# Nanobody swaps against a Clupeocephala nuclear receptor domain-containing protein

The target is a nuclear receptor domain-containing protein from Clupeocephala.

Target sequence: MSGYIPSYLDRDELCVVCGDKATGYHYRCITCEGCKGFFRRTIQKNLNPTYACKYEGKCVIDKVTRNQCQECRFKKCIAVGMATDSVLFVCSYQL

Starting nanobody binder, numbered sequentially along the chain: EVQLQASGGGLVQPGGSLRLSCAASGITSIIFKMSWYRQAPGKQREVVATINILGTPKYQDSVEGRFTISRDMAKNTVYLQMNSLKPEDTAVYFCNADDVLRTDYDYWGQGTQVTVSS

Structure prediction before any mutation:
Amino acid sequence: MSGYIPSYLDRDELCVVCGDKATGYHYRCITCEGCKGFFRRTIQKNLNPTYACKYEGKCVIDKVTRNQCQECRFKKCIAVGMATDSVLFVCSYQL
Amino acid sequence: EVQLQASGGGLVQPGGSLRLSCAASGITSIIFKMSWYRQAPGKQREVVATINILGTPKYQDSVEGRFTISRDMAKNTVYLQMNSLKPEDTAVYFCNADDVLRTDYDYWGQGTQVTVSS
Repeated sequence: MSGYIPSYLDRDELCVVCGDKATGYHYRCITCEGCKGFFRRTIQKNLNPTYACKYEGKCVIDKVTRNQCQECRFKKCIAVGMATDSVLFVCSYQL
Repeated sequence: EVQLQASGGGLVQPGGSLRLSCAASGITSIIFKMSWYRQAPGKQREVVATINILGTPKYQDSVEGRFTISRDMAKNTVYLQMNSLKPEDTAVYFCNADDVLRTDYDYWGQGTQVTVSS
């Protein structure tokens, strides 16, 4: 089991979105299950238009605050490089 | 430096149409969303339409069915097609771009005046 897992998965890797314990490589990033599920639901159900930051779009996202602002959590998912095929297409076209 | 320039405003009669453009320059990363806002004299600035990273639009209730937001991703330009204009639509229109990597890209360009009167 452990011999076939990438070495970074054996080192208590942290979610690149929120800093919680990572569970693996999800949507092209090392993430926890929470950020994996959040990103998947947001894309599959097109939920981003329903998110609205109550502040200035600059909320800190960590393991204790990540549920306080869905818009900023999703923005951070994109910023760290989480992707599906549809998100990759949009990002590549802009670049 | 990020610069946003809104254009296409003017004077039109009720029922008329205008197409606004907003070109963004200096953006070096991914645009998370682009928005049109407006501000009438003596009123607070309000969001009119937003287009997110997936191209999904969202509209203020008072303009839905009359206004259409669209974008040209190759030019980093957003458009607002305004149809069936009413005197209540009179305002300065501004655009805003939200960049995923820069929290200081919340920049408001100079607006373009839209005046709807007989």

All structures and changes in binding are computational predictions, unconfirmed by measurement.

## F32R

If F32R is tested, it should come out far behind the starting design, the initial baseline. The binder's F32, in CDR1, rests against the target's helical residues E71, F74 and K75. With arginine, the complex cannot be modelled reliably. Arginine could in principle pair with E71, but it likely suits F74 less well than a ring does, and it brings positive charge near K75.

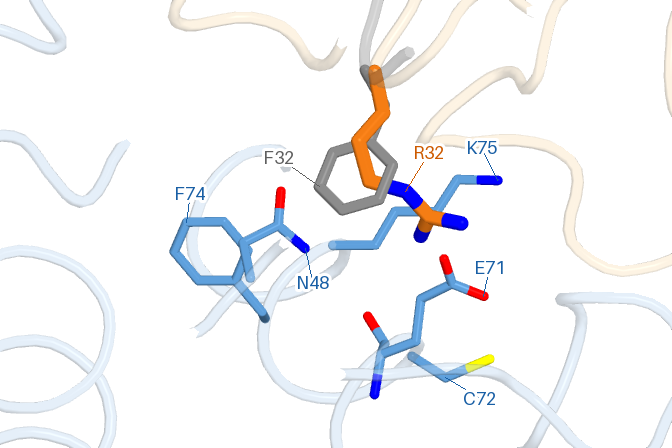
F32R overlaid on the baseline pose near target N48, E71, F74 and K75, with the old side chain gray, the new one orange and target residues blue. In every panel, a dashed line is a polar contact in that particular model; the text goes by what most predictions agree on, which may be fewer bonds.

## F32W, N52R and Y105G

Summary for F32W, N52R and Y105G: a predicted improvement. The binder's W32 keeps the phenylalanine's contacts, reaches the target's I78 and hydrogen-bonds to E71. In CDR2, N52 hydrogen-bonds to the target's N48. Arginine retains that bond, adds bonds to the backbone of N48 and Y51, and forms a salt bridge with E71. In CDR3, Y105 has no lasting contact, whereas G105 bonds through its backbone to the target's K58.

The binder's I53 and L54 also gain backbone bonds to N48, although its T56 loses a bond to the target's N46. The larger ring and the charge pairing are both plausible contributors, but no swap can be credited individually. All three enter the baseline.

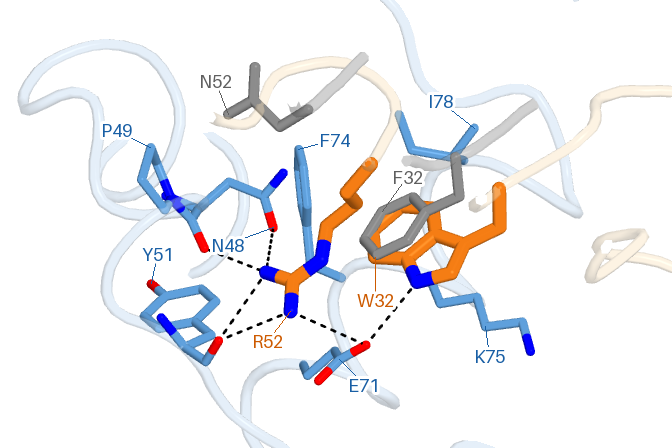
F32W and N52R with target N48, Y51, E71, F74, K75 and I78.

## I27H

I27H appears highly detrimental to predicted binding. The binder's I27, in CDR1, leans on Q94 near the end of the target chain. The histidine candidate has no dependable placement on the target. A flat, polar ring may be a poor substitute for a branched hydrocarbon here, though that small contact hardly explains so large a loss.

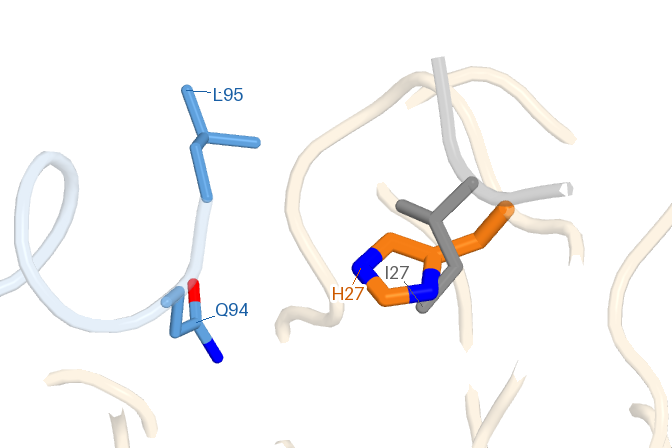
I27H beside target Q94 and L95.

## D98N

If D98N is tested, it should fall well behind the baseline. The binder's D98, in CDR3, forms salt bridges with the target's K58 and K75, and with asparagine the binding geometry becomes uncertain. Since the swap keeps roughly the same shape while removing the charge, the negative charge is probably what matters beside these lysines.

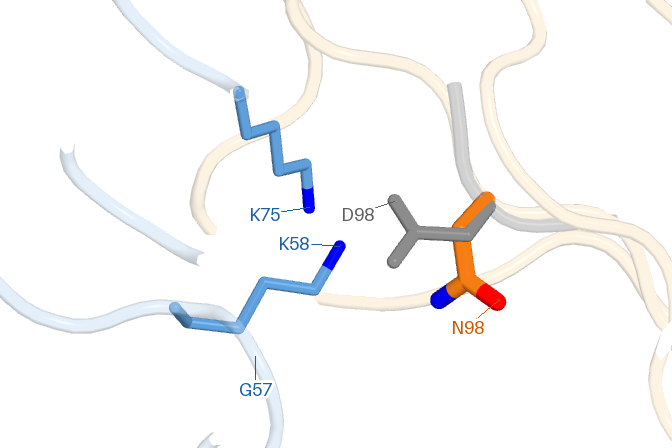
D98N overlaid on the baseline pose, with target G57, K58 and K75.

## G55L

Summary for G55L: an expected improvement. The binder's G55, in CDR2, only grazes the target's N48 and P49. Leucine settles against P49, Y51 and F74, apparently filling a hydrophobic space between a target loop and helix that glycine leaves empty.

Next door, the binder's T56 gains hydrogen bonds to the backbone of N48 and P49, plus contact with T50. In exchange, the binder's W32 loses its bond to E71 and its contact with I78, and R52 loses its bond to the N48 backbone. G55L joins the baseline.

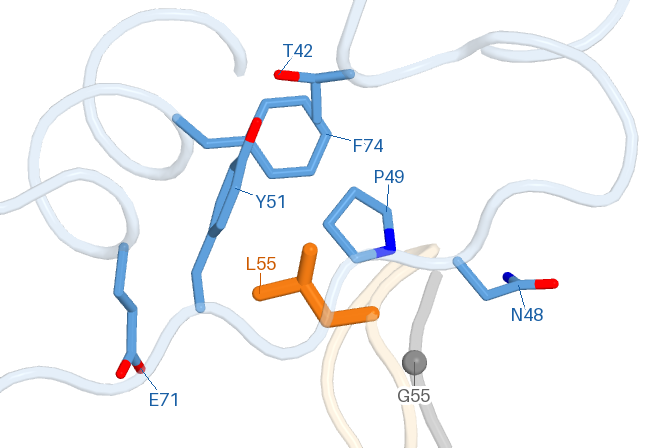
G55L among target N48, P49, Y51 and F74.

## K58L

K58L appears inconsequential for predicted binding. The binder's K58, in CDR2, just brushes the target's A52. Leucine sits more firmly on that residue, but the binder's I27 loses contact with the target's L95, and its R52 lies less snugly against E71. These small changes may cancel out, and the baseline keeps lysine.

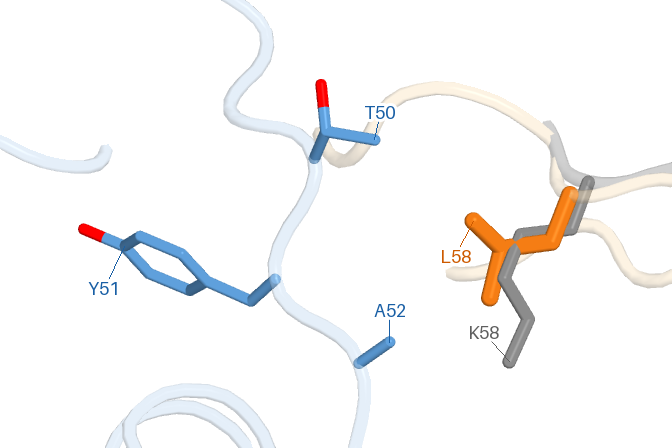
The binder's K58L near target T50, Y51 and A52.

## I30L, I31L and L55A

If I30L, I31L and L55A are tested together, they should trail the baseline by a wide margin. In CDR1, the binder's I30 touches the target's I78 and C91, while I31 skims Q94. No trustworthy complex emerges for the candidate. Alanine at binder position 55 would give up much of leucine's contact with P49, Y51 and F74. However, an earlier baseline manages with glycine there, so the altered branching in CDR1 may also matter.

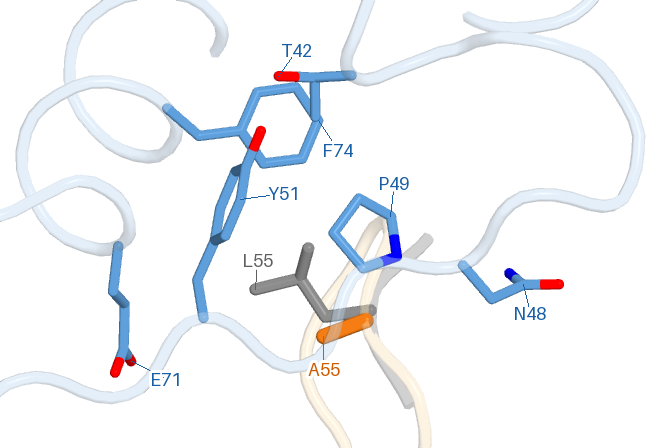
L55A overlaid on the baseline pose, near target P49, Y51 and F74.

## L55E

Summary for L55E: a large predicted setback. The binder's E55 still meets the target's P49 but loses leucine's contacts with Y51 and F74. The binder's L54 also loses its backbone bond to N48, and I27 comes away from Q94 and L95. Hydrogen bonds gained by the binder's W32, R52 and I53 do not compensate. A carboxylate is likely costly in this hydrophobic space, especially with the target's acidic E71 nearby.

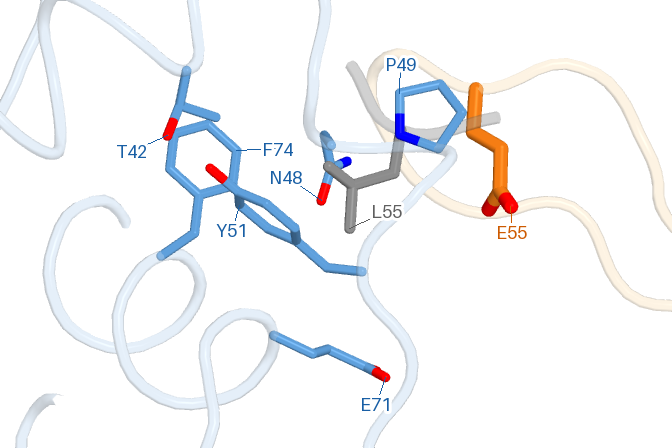
L55E with target P49, Y51, E71 and F74.

## I31M, T56S and T103S

The combination of I31M, T56S and T103S appears very damaging to modelled binding. In the baseline, the binder's I31 lightly touches the target's Q94, T56 holds the N48–T50 loop segment, and T103 in CDR3 has no persistent target contact. The candidate cannot be placed with confidence. Each swap removes a side chain that branches next to the backbone, which could loosen the binder's loops, but this candidate does not separate their effects.

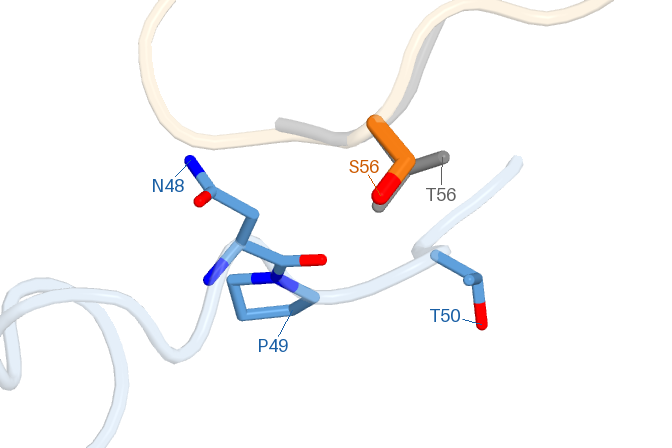
T56S overlaid on the baseline pose, beside target N48, P49 and T50.

## T56S

If T56S is tested alone, it should come out ahead of the baseline. Like threonine, the binder's S56 hydrogen-bonds to the backbone of the target's N48, pairs backbone to backbone with P49 and lies against T50. The hydroxyl stays and only a methyl group goes, and the unchanged contacts do not explain the gain.

T56S is carried forward. The previous candidate's loss therefore probably involves I31M, T103S or an interaction among its swaps.

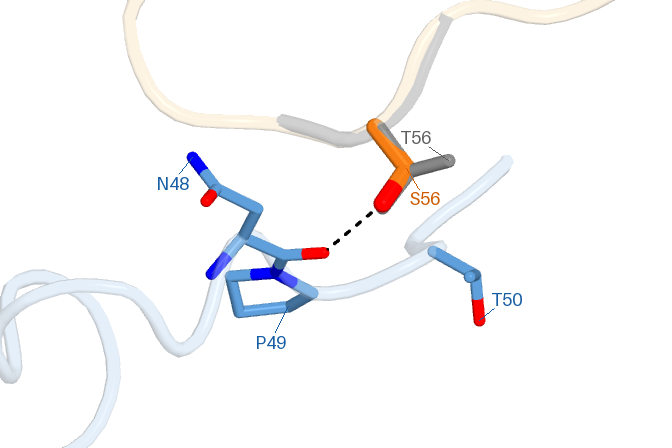
T56S against target N48, P49 and T50.

## W32F, S56I and L101N

Summary for W32F, S56I and L101N: a major computed setback. The binder's F32 touches the target's E71, F74 and K75 just as tryptophan does. I56, however, loses serine's hydrogen bonds to the target loop and its contact with T50, and merely grazes N48 and P49. In CDR3, L101 rests on the target's A79, which asparagine scarcely reaches.

The binder's K33 gains a salt bridge with E71, while L54 loses its backbone bond to N48. The weakened hold on the loop is a plausible cause, though none of the swaps is isolated.

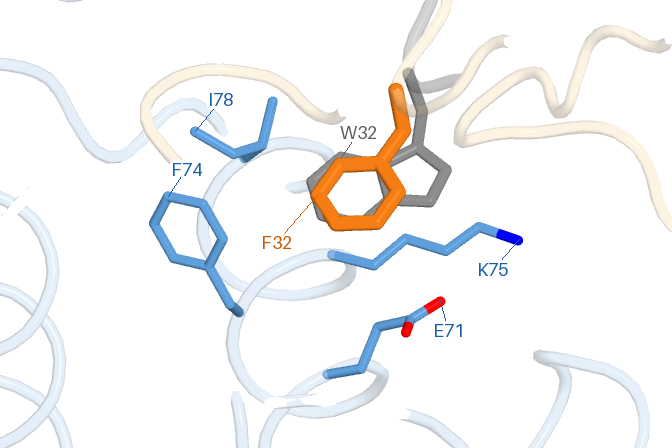
W32F beside target E71, F74, K75 and I78.

## I27L, I53V and L55E

Together, I27L, I53V and L55E appear strongly detrimental to predicted binding. In the baseline, the binder's I27 meets the target's Q94, I53 meets C91, and L55 covers P49, Y51 and F74. The candidate's position on the target is unresolved. L55E is heavily unfavorable alone and could account for this, so little can be concluded about the two conservative swaps.

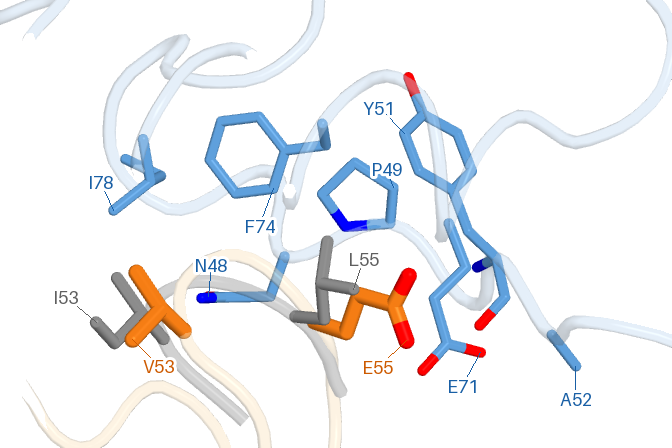
L55E and I53V overlaid on the baseline pose, with target P49, Y51, F74 and I78.

## K58L with S56 in place

If K58L is tested on the baseline that now carries S56, it should come out about level. The binder's lysine makes only glancing contact with the target's A52 and E71, while leucine rests on T50 and A52. The binder's L54 trades the target's I43 for V87, and R52 again sits less closely against E71. Extra hydrophobic contact here seems to bring no net benefit, and the swap is not kept.

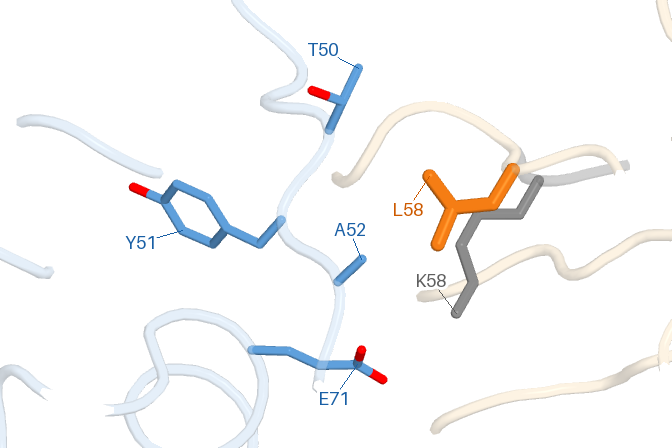
The binder's K58L with target T50, Y51, A52 and E71.

## I30P, R52N and L54V

Summary for I30P, R52N and L54V: a severe predicted setback. In the baseline, the binder's I30 contacts the target's I78 and C91, R52 bonds to E71 and the Y51 backbone, and L54 nestles against I43 and F74. The candidate yields no reliable arrangement. Proline may distort CDR1, asparagine cannot form the salt bridge, and valine has a shorter reach, so any of them could contribute.

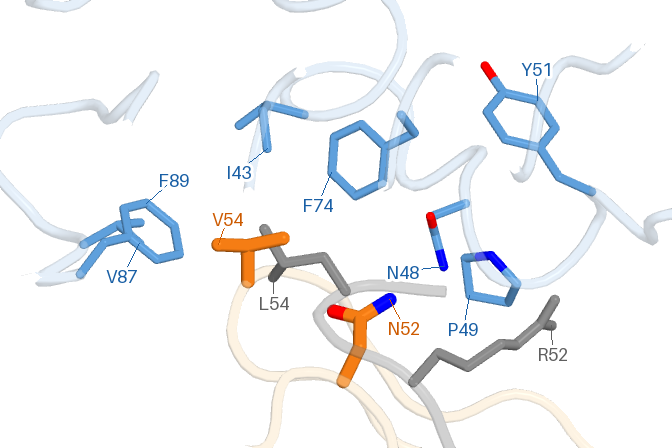
L54V and R52N near target I43, N48, Y51 and F74.

## W32D

W32D appears to weaken predicted binding sharply. The binder's W32 spans the target's E71, F74 and K75, and with aspartate no well-defined complex is found. The swap removes a broad ring and puts negative charge near E71. Since arginine also fares badly here, the site seems to favor an aromatic surface over either charge.

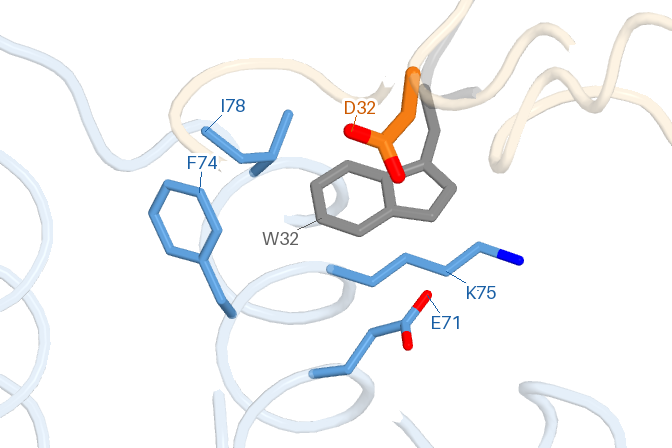
W32D overlaid on the baseline pose, with target E71, F74, K75 and I78.

## K58T

If K58T is tested, it should roughly match the baseline. The binder's T58 lightly touches the target's T50 and A52, where lysine brushes A52 and E71. Nearby contacts shift, with the binder's W32 regaining its hydrogen bond to E71 and R52 losing its bond to the Y51 backbone. Lysine, leucine and threonine all perform similarly, suggesting a tolerant position at the rim of the interface. Lysine stays.

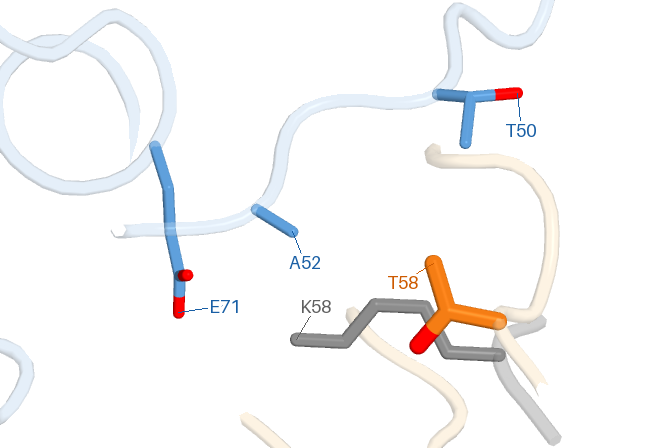
The binder's K58T beside target T50, A52 and E71.

## I30M, L54W and L55F

Summary for I30M, L54W and L55F: a large expected setback. The binder's I30 fits against the target's I78 and C91, and both L54 and L55 touch F74. The model for the candidate is too uncertain to show new contacts. The replacements remain hydrophobic, but adjacent aromatic rings may overcrowd the space around F74. An effect from methionine cannot be excluded.

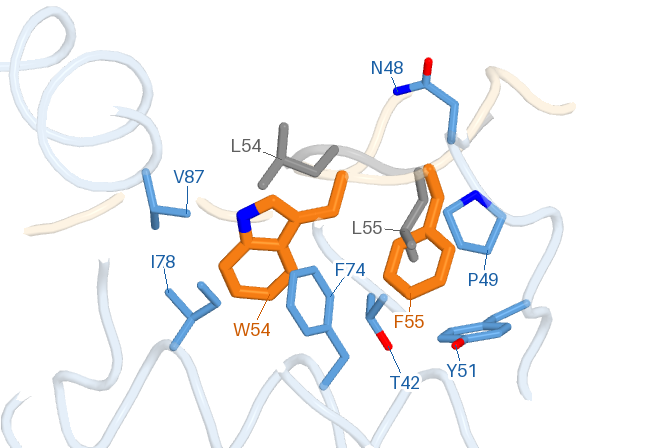
L55F and L54W overlaid on the baseline pose, near target P49, Y51, F74 and V87.

## D98E

D98E appears detrimental to modelled binding, though less so than D98N. Glutamate preserves the binder's salt bridge with the target's K75, but over in CDR2, L54 loses its backbone bond to N48. The longer side chain may shift how the binder sits, which suggests that length matters here as well as charge. The baseline keeps aspartate.

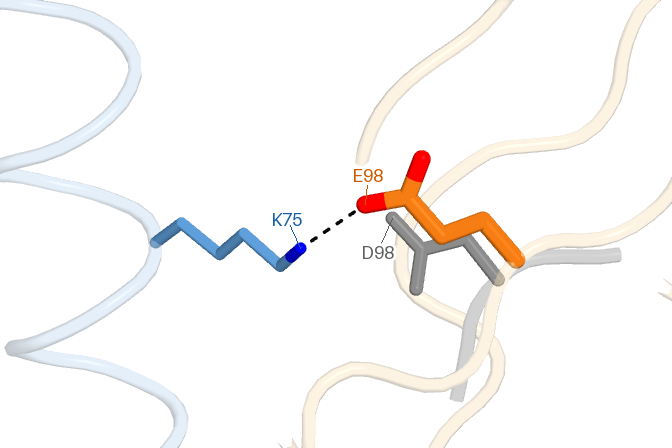
D98E with target K75.

## The resulting design

The best design carries F32W, N52R, G55L, T56S and Y105G. It is predicted to bind far better than the starting nanobody, and its interface is modelled with confidence.

Final sequence: EVQLQASGGGLVQPGGSLRLSCAASGITSIIWKMSWYRQAPGKQREVVATIRILLSPKYQDSVEGRFTISRDMAKNTVYLQMNSLKPEDTAVYFCNADDVLRTDGDYWGQGTQVTVSS

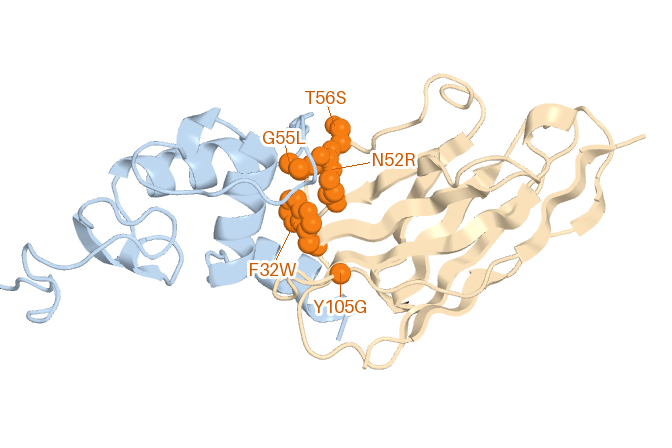
The whole final complex, with the target pale blue, the binder pale orange and side chains that differ from the start as orange spheres.

## What this target wants from a binder

Along the target's E71–A79 helical face, the predictions favor an aromatic residue at binder position 32 and aspartate at 98, paired with K75. The best design has tryptophan at 32 and arginine at 52, which bridges to E71, although their benefit is seen only together with Y105G. The binder's V100 and L101 extend the hydrophobic cover to A79.

At the target's N48–Y51 loop, the predictions favor leucine at binder position 55, against P49, Y51 and F74. They also favor a small hydroxyl side chain at 56, with serine ahead of threonine. The binder's L54 supports this region by touching I43 and F74 and bonding to N48 through its backbone.

Toward the end of the target chain, the binder's I27, I30, I31 and I53, with framework residues M73 and N76, cover V90, C91, Y93 and Q94. Every candidate that changes one of these isoleucines does much worse, though only I27H is tried alone.

The predictions argue against charge at binder position 32, glutamate at 55, histidine at 27, and neutralizing or lengthening D98. Bulky rings at both 54 and 55 are suspect, on less direct evidence. Binder position 58 tolerates the replacements tried but shows no predicted gain from them.